The target is a YubB ferredoxin-like domain-containing protein from Mucilaginibacter: MANMCRNMAVFTGEQSQLQKIAMLFTHMAIKEKQEDKGQLPSFITPDKDWFFNIEWDGDTLFYDTRWSPNFNVMQQVADHYQVGFILDYTETGNLIYGQASYEQGKLNDIFLKPSDFDKYEYDEEADAYIFENNTYENSEDILEILLDRKKGERL

The starting design is an 86-residue minibinder: EEKDVADYSPAETQAFRAELKRLYWRYRKFLKRQGKEVELPAGENGMDFALLTPEEMEAFADFLEARHPGRKAELFRQYWAALRAQ

Here is the predicted structure of the unmutated complex.
């Protein structure tokens, strides 16, 4: 029904706080399956921008959000545990591709504009994407190159 | 990317490790699209790059070199070597 934005997050900070975050999201993943609905840590306000399809893999968080990344919620999580994060977010159907980093209370969000998606083409004959005279099986490899360049331009 | 891993502060090391974890997940996704599966180098507290064999380390470094110009692959090799020396 709603377009889901795919999020991948890695937290940075004291190991004891990272362990608490792992417990939080592991519990939320269990509750999501039990309740069959989006989850939100109890200390988050307001009650919106929930986590869906939650998966914690030792030290990396994967989850979906409706339409866009949940920056406000993630900032509250980070502030609660006094940690930072790097968050990759993607919904290519709506031309969304970016990375946010959060450290010391500052969010830095770097993302591709819709016009960036016009820099490559799908070649139906080759069943591949063409970018700067190279072919790629998946457009996300191109998007990562474009995002990395945009990070360099901000210097 | 301007200085060698040996000169990183603890905060810089954490940031670099977080970046490497993110890129390793993209590497696994890239391999999965080619019909290949690799296990995460999973330690007690998450991803532990010291668990990569030299062959696995070089394969990931090649992935980094092909997609990230600059010193990222070189710095990863330094990081892996430093972990293995512990």
């Amino acid at each position: 029904m709603a377009n889901m934005c795919r999020n991948m997050a890695v937290f940075t900070g004291e190991q004891s706080q990272l362990q608490k975050i792992a417990m939080l999201f592991t519990h939320m993943a269990i509750k999501e399956k039990q309740e069959d609905k989006g989850q939100l840590p109890s200390f988050i306000t307001p009650d919106k921008d929930w986590f869906f399809n939650i998966e914690w893999d030792g030290d990396t968080l994967f989850y979906d959000t409706r339409w866009s990344p949940n920056f406000n919620v993630m900032q509250q999580v980070a502030d609660h545990y006094q940690v930072g994060f790097i968050l990759d977010y993607t919904e290519t159907g709506n031309l969304i591709y970016g990375q946010a980093s959060y450290e010391q209370g500052k969010l830095n969000d770097i993302f591709l504009k819709p016009s960036d998606f016009d820099k490559y083409e799908y070649d139906e004959e080759a069943d591949a994407y063409i970018f700067e005279n190279n072919t790629y099986e998946n457009s996300e490899d191109i998007l990562e190159i474009l995002l990395d360049r945009k990070k360099g331009e901000r210097l | 990317e301007e200085k060698d891993v040996a000169d990183y502060s603890p905060a810089e090391t954490q940031a670099f490790r977080a970046e490497l974890k993110r890129l390793y997940w993209r590497y696994r996704k890239f391999l999965k699209r080619q019909g290949k599966e690799v296990e995460l180098p999973a330690g007690e507290n998450g991803m532990d790059f010291a668990l990569l064999t030299p062959e696995e380390m070089e394969a990931f470094a090649d992935f980094l070199e092909a997609r990230h110009p600059g010193r990222k692959a070189e710095l990863f090799r330094q990081y892996w070597a430093a972990l293995r020396a512990q």

The binder's first helix lies across the target's strands, where nonpolar Met8, Val10, Phe62 and Ile86 sit among acidic Asp57, Asp59, Asp88 and Glu103. Beside them, a helical stretch of the target presents Glu140, Asp141, Glu144, Asp148 and the positively charged Lys151.

All structures and outcomes here are computed, not measured. Each mutant carries one swap and is compared with the reference, the best design up to that point.

## Mutant 1: position 15

The binder's Ala15, in the first helix, just grazes the target's Ile86. True or false: arginine in place of Ala15 strengthens predicted binding?

Prediction: True, binding improves. Arg15 rests against the target's Glu103 and forms a salt bridge with it, while the binder's Ala18 settles onto the target's Ile86. The long, positive side chain probably helps by reaching an acid that alanine cannot. This mutant becomes the reference.

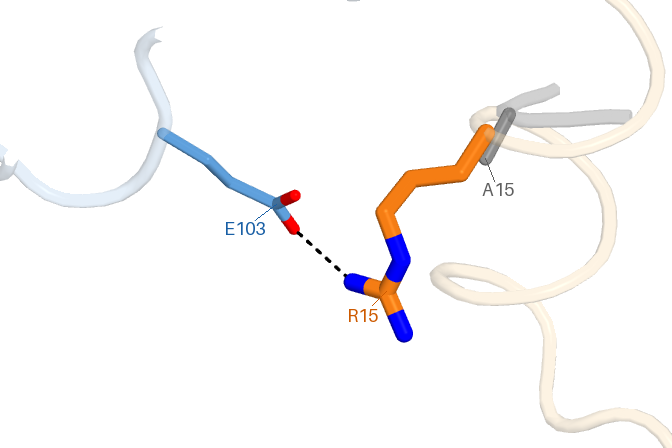
Arginine (orange) in place of Ala15 (gray), with the target's Glu103 (blue). The close-ups each come from a single predicted structure, whose polar contacts are dashed; the discussion ignores those that don't recur across predictions.

## Mutant 2: position 14

In the first helix, the binder's Gln14 hydrogen-bonds to the backbone of the target's Gly13. What is the modelled effect on binding of tyrosine in place of Gln14?

Prediction: Decline, and a steep one. The binder can no longer be placed reliably, so its new contacts are unknown. A bulky ring may fit poorly so near the target's backbone. Gln14 stays.

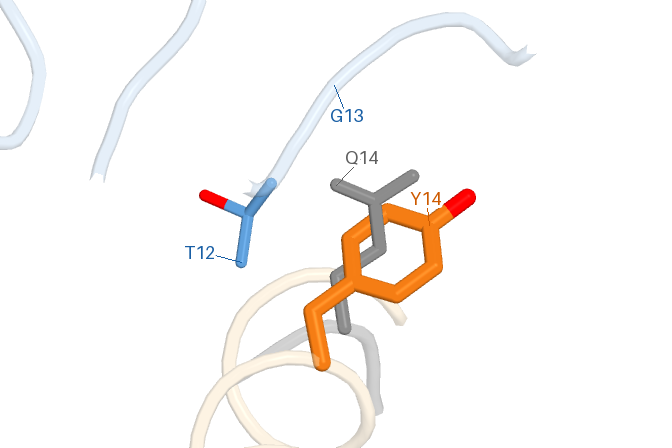
Tyrosine in place of Gln14, with the target's Thr12 and Gly13.

## Mutant 3: position 72

The binder's Lys72, in the third helix, pairs with the target's Asp148 and lies near its Lys151. Is arginine in place of Lys72 expected to help or harm binding?

Prediction: Neither, really. Arg72 has the same salt bridge and the same positive neighbour, which likely leaves attraction and repulsion balanced as before. The reference keeps lysine.

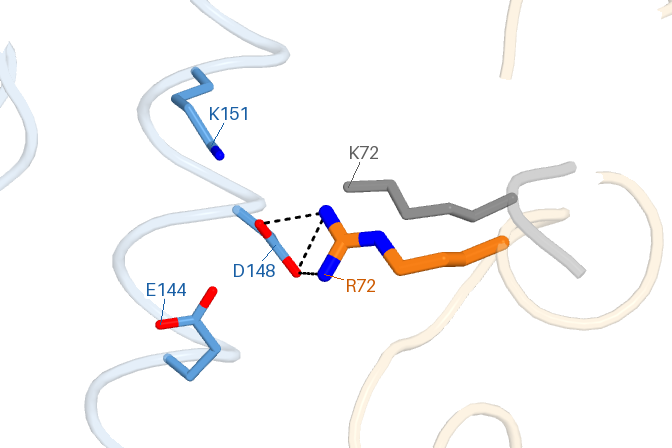
Arginine in place of Lys72, with the target's Glu144, Asp148 and Lys151.

## Mutant 4: position 26

From the first helix, the binder's Arg26 forms a salt bridge with the target's Glu144 and hydrogen-bonds to its Tyr97 and the backbone of its Glu140. With lysine in place of Arg26, do we lose predicted affinity?

Prediction: No, we gain it. Lys26 gives up both hydrogen bonds but still lies against Glu144, and now pairs with the target's Asp88 as well. Its compact charged tip may fit better between the two acids. The swap is carried forward.

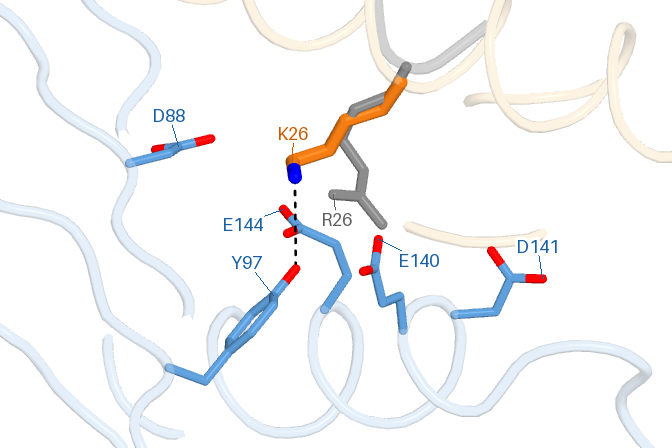
Lysine in place of Arg26, with the target's Asp88, Tyr97, Glu140 and Glu144.

## Mutant 5: position 33

Late in the first helix, the binder's Arg33 leans on the target's Asn138 and pairs with its Asp141. Briefly, what does glycine in place of Arg33 do to computed binding?

Prediction: Next to nothing. Gly33 loses both contacts and only brushes the target's Glu137, which suggests that this salt bridge adds little overall. The reference is unchanged.

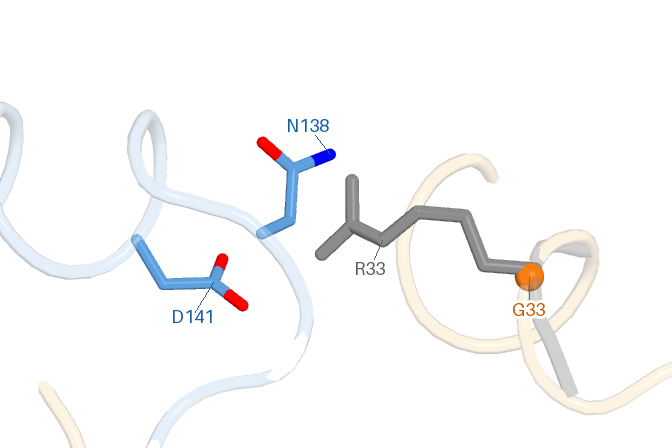
Glycine in place of Arg33, with the target's Asn138 and Asp141.

## Mutant 6: position 30

The binder's Phe30, in the first helix, has no consistent contact with the target. Which way, if any, does modelled binding move with isoleucine in place of Phe30?

Prediction: Downward. Ile30 scarcely reaches the target's Asp141. Elsewhere in the binder, Arg15 stops resting against the target's Glu103 and Glu19 nears the target's like-charged Glu144, though Lys72 gains a salt bridge to the target's Asp148. The cost may therefore be indirect. Phe30 stays.

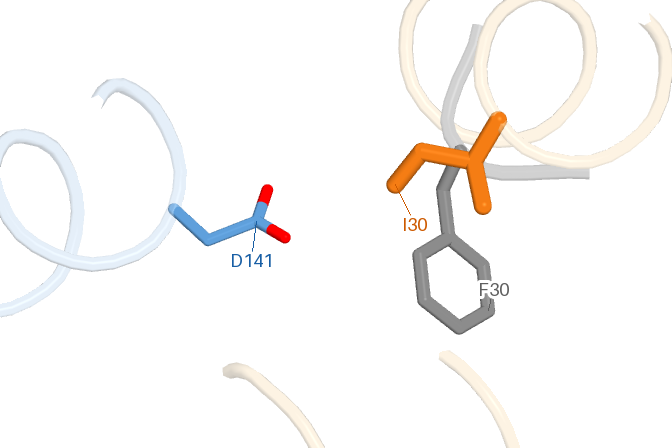
Isoleucine in place of Phe30, with the target's Asp141.

## Mutant 7: position 47

Met47, in a binder loop, hydrogen-bonds through its backbone to the target's Asp59. True or false: isoleucine in place of Met47 strengthens predicted binding?

Prediction: False, binding weakens. The backbone bond survives, so the contacts do not explain the loss. Perhaps the loop accommodates flexible methionine better than a branched side chain. The swap is dropped.

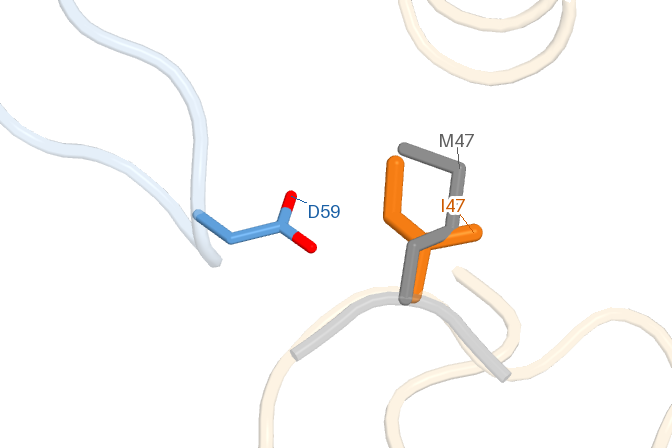
Isoleucine in place of Met47, with the target's Asp59.

## Mutant 8: position 33

The binder's Arg33 still touches the target's Asn138 and pairs with its Asp141. What verdict describes expected binding with lysine in place of Arg33?

Prediction: Weaker. Lys33 keeps the charge but loses the salt bridge, merely skimming the target's Glu137 and Asn138. Glycine loses that bridge without penalty, so this alone cannot be the explanation. Arg33 remains.

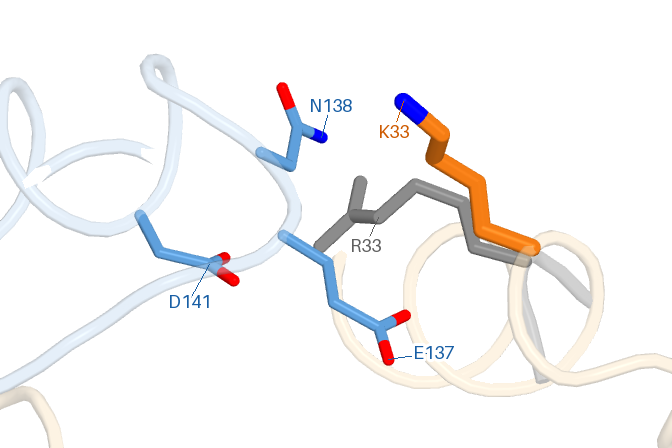
Lysine in place of Arg33, with the target's Glu137, Asn138 and Asp141.

## Mutant 9: position 22

Midway along the first helix, the binder's Arg22 lies against the target's Met8 and Asp88, forms salt bridges with its Asp88 and Glu144, and sits near its Lys151. Does asparagine in place of Arg22 help or harm modelled binding?

Prediction: It helps. Asn22 rests on the target's Ile86 and hydrogen-bonds to its Asp88 and Gln99. A short, neutral amide plausibly suits this spot by avoiding repulsion from Lys151 while the binder's Lys26 serves both acids.

Other changes may contribute. The binder's Ala18 meets the target's Thr12, and its Arg33 pairs with the target's Glu140. Against that, the binder's Gln14 loses its hydrogen bond, its Glu19 loses a salt bridge to Lys151, and its Lys26 comes near that same lysine. This mutant becomes the reference.

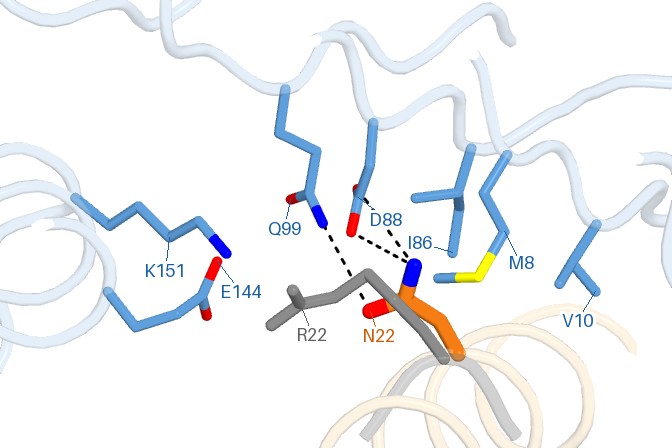
Asparagine in place of Arg22, with the target's Met8, Ile86, Asp88, Gln99, Glu144 and Lys151.

## Mutant 10: position 21

The binder's Lys21, in the first helix, lies along the target's Val10 and Asp59, forming a salt bridge with the latter. Does methionine in place of Lys21 cost predicted affinity?

Prediction: No, affinity is kept. Met21 covers the same two residues without the bridge, and the binder's Glu19 now touches the target's Ile86. Packing seems to matter more here than charge. The reference retains Lys21.

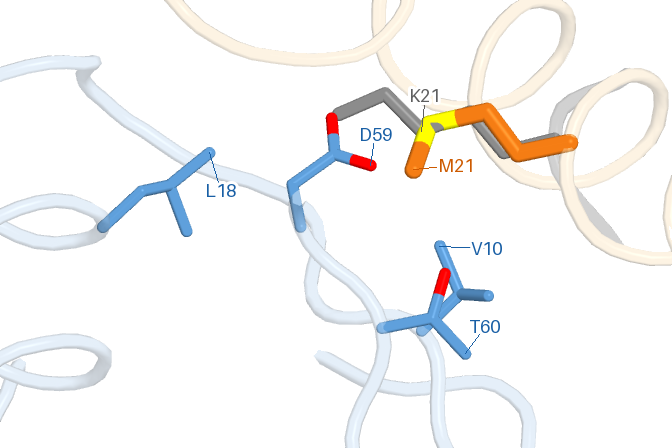
Methionine in place of Lys21, with the target's Val10 and Asp59.

## Mutant 11: position 47

The binder's loop residue Met47 holds the target's Asp59 by a backbone hydrogen bond. In brief, how does asparagine in place of Met47 affect computed binding?

Prediction: It impairs it badly. Asn47 makes no lasting contact and the binder shifts, breaking the bond from its Asn22 to the target's Gln99. The binder's Lys29 and Asp48 approach like charges on the target, Arg6 and Asp59 respectively. Given the isoleucine result too, methionine's long, unbranched, nonpolar chain may help position the loop. Met47 stays.

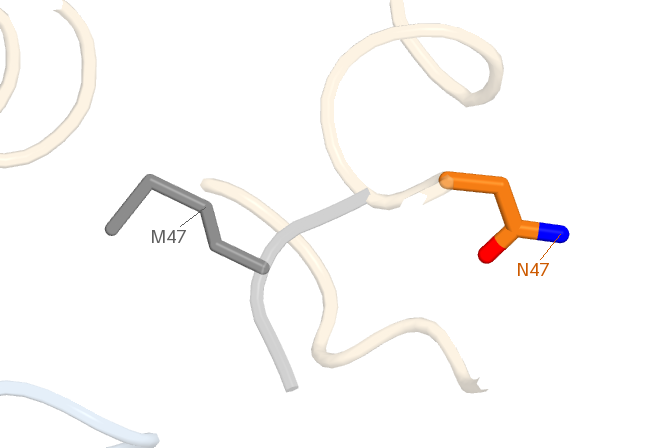
Asparagine in place of Met47, with the old binder laid onto the new pose and no target residue near enough to draw.

## Mutant 12: position 33

In the present reference, the binder's Arg33 touches the target's Asn138 and pairs with both its Glu140 and Asp141. True or false: lysine in place of Arg33 strengthens predicted binding in this setting?

Prediction: False, binding weakens. Lys33 keeps Asn138 and Asp141 but loses Glu140, and the binder's Asn22 lets go of the target's Gln99. Arginine's broad tip may span two acids better, though the earlier glycine result cautions against crediting salt bridges alone. Arg33 is kept.

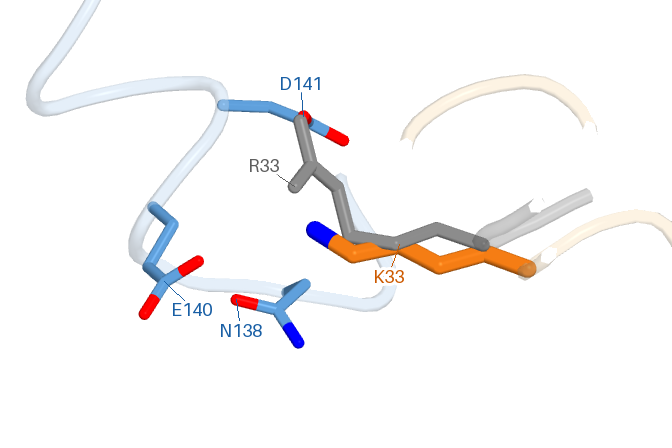
Lysine in place of Arg33, with the target's Asn138, Glu140 and Asp141.

## Mutant 13: position 26

The binder's Lys26 bridges the target's Asp88 and Glu144, close to its Lys151. What change in modelled binding comes with histidine in place of Lys26?

Prediction: None. His26 hydrogen-bonds to both acids and still rests against Glu144. Being mostly neutral, histidine may offset the lost salt bridges by escaping repulsion from Lys151. The reference keeps Lys26.

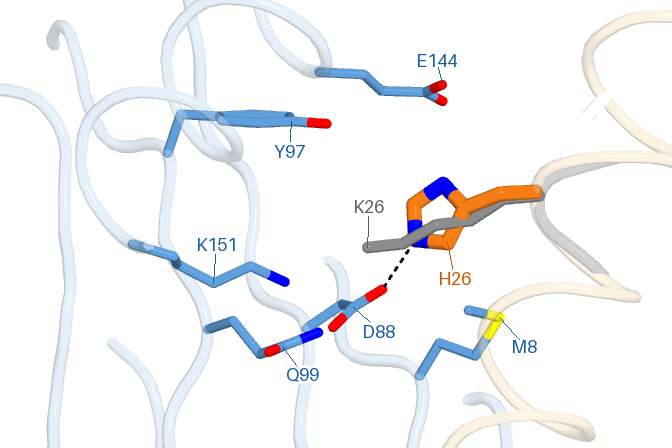
Histidine in place of Lys26, with the target's Asp88, Glu144 and Lys151.

## Mutant 14: position 18

The binder's Ala18, in the first helix, sits against the target's Thr12. Put plainly, is lysine in place of Ala18 expected to help or harm binding?

Prediction: It harms it severely. No dependable arrangement of the complex emerges. The helix probably runs too close to the target's strands here to admit a long, charged side chain. Ala18 stays.

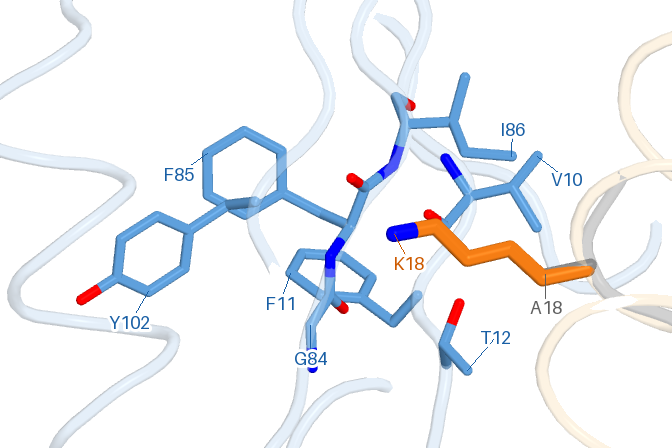
Lysine in place of Ala18, laid onto the reference pose, with the target's Val10, Thr12 and Ile86.

## Mutant 15: position 18

The binder's Ala18 offers the target's Thr12 just a methyl group. With tryptophan in place of Ala18, do we lose computed affinity?

Prediction: Yes, it falls sharply. The binder's placement is again uncertain. Since a charged chain and an aromatic ring both fare so poorly, size is the likely problem. The swap is dropped.

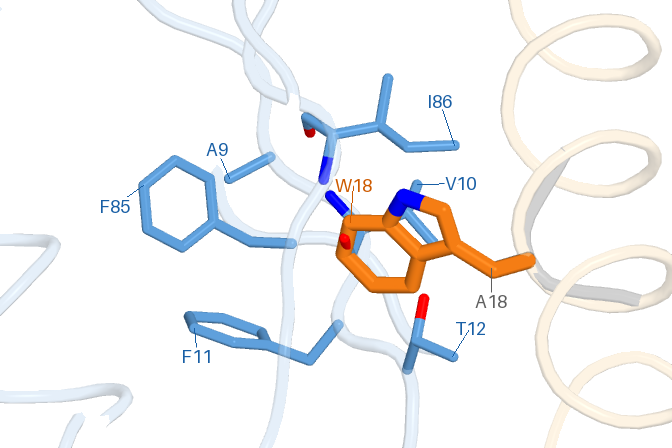
Tryptophan in place of Ala18, laid onto the reference pose, with the target's Val10, Thr12 and Ile86.

## Mutant 16: position 22

The binder's Asn22 touches the target's Ile86 and hydrogen-bonds to its Asp88 and Gln99. Briefly, what does methionine in place of Asn22 mean for predicted binding?

Prediction: No real effect. The binder shifts, and Met22 nestles among the target's Met8, Val10, Ile86, Leu87 and Asp88. The binder's Gln14 regains its bond to the target's Gly13, while its Arg33 loses the target's Glu140. Wider nonpolar packing may compensate for asparagine's hydrogen bonds. Asn22 remains.

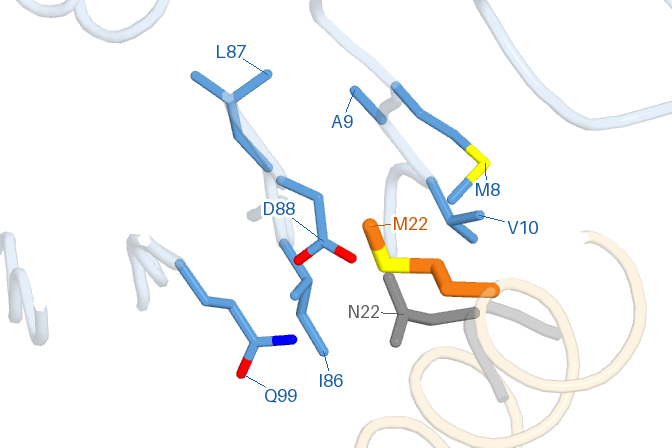
Methionine in place of Asn22, with the target's Met8, Val10, Ile86, Leu87 and Asp88.

## Mutant 17: position 22

The amide of the binder's Asn22 links the target's Asp88 and Gln99, beside its Ile86. In which direction, if any, does tyrosine in place of Asn22 move modelled binding?

Prediction: Far downward. Tyr22 keeps both hydrogen bonds and lies against the target's Met8, Val10, Ile86 and Asp88, so the contacts do not account for the drop. A rigid ring may be harder to accommodate than small asparagine or pliable methionine. The reference stands.

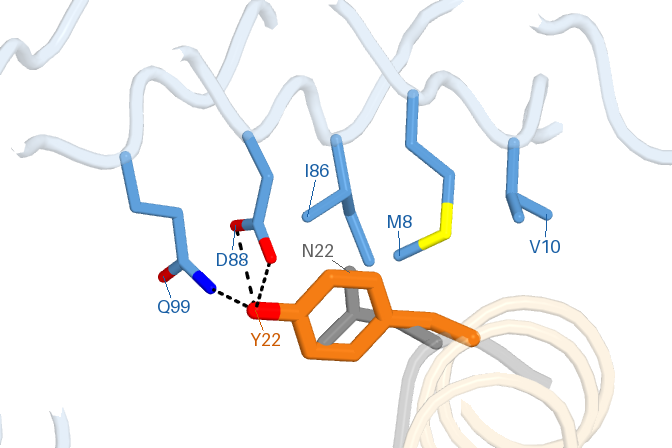
Tyrosine in place of Asn22, with the target's Met8, Val10, Ile86, Asp88 and Gln99.

## Mutant 18: position 33

The binder's Arg33 rests on the target's Asn138 and bridges its Glu140 and Asp141. True or false: isoleucine in place of Arg33 strengthens predicted binding?

Prediction: False, binding weakens. Ile33 keeps only Asn138. Farther off, the binder's Ala18 and Asn22 lose their respective contacts with the target's Thr12 and Gln99. A nonpolar branch beside acids may cost more than having no side chain, although glycine was tried in an earlier reference. Arg33 stays.

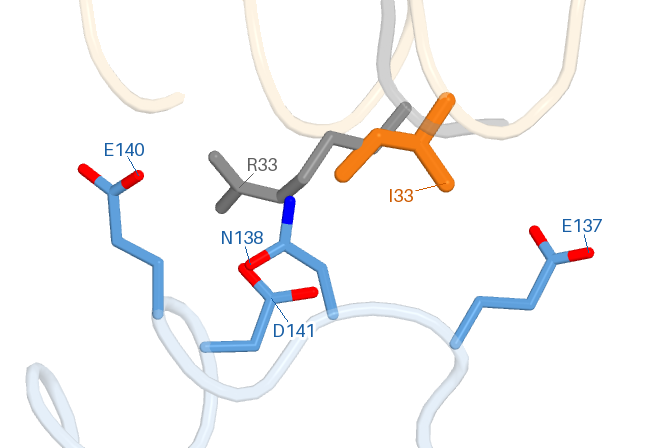
Isoleucine in place of Arg33, with the target's Asn138, Glu140 and Asp141.

## Which design ranks highest?

Mutant 9 is predicted to bind far better than the starting design. It carries arginine in place of Ala15, asparagine in place of Arg22 and lysine in place of Arg26.

Its sequence is: EEKDVADYSPAETQRFRAELKNLYWKYRKFLKRQGKEVELPAGENGMDFALLTPEEMEAFADFLEARHPGRKAELFRQYWAALRAQ

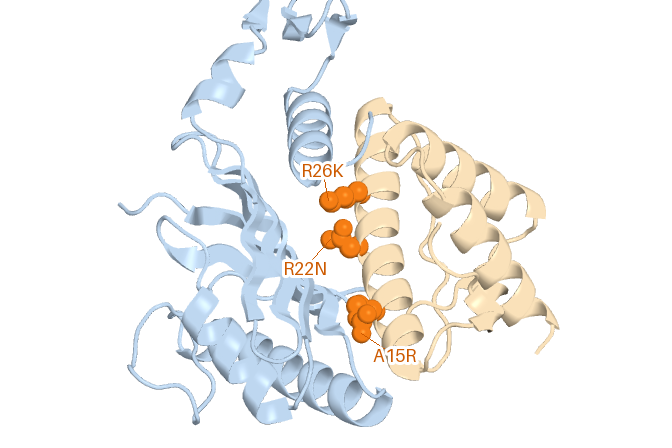
The whole final complex, with the target pale blue, the binder pale orange and the side chains that differ from the start as orange spheres.

## What does this target want from a binder?

The predictions favor a helix lying close against the target's strands, with positive side chains reaching the surrounding acids. Arginine at binder position 15 suits the target's Glu103, and lysine or histidine at 26 suits its Asp88 and Glu144. At binder position 22, hydrogen-bonding asparagine and flexible, nonpolar methionine do about equally well, as do lysine and methionine at 21. The binder's Trp25 covers the target's Met8, Asp57, Thr60 and Phe62 and looks like an anchor, though no swap tests it.

The predictions also favor keeping the binder's small Ala18, along with its Gln14, Phe30 and Met47. They weigh against large side chains at 18, tyrosine at 14 or 22, isoleucine at 30, and isoleucine or asparagine at 47. At 33 they prefer arginine to lysine or isoleucine, though glycine is tolerated where tried. Even on this acidic surface, shape appears to count alongside charge: the predictions favor lysine over arginine at 26, the reverse at 33, and a neutral side chain of modest size at 22.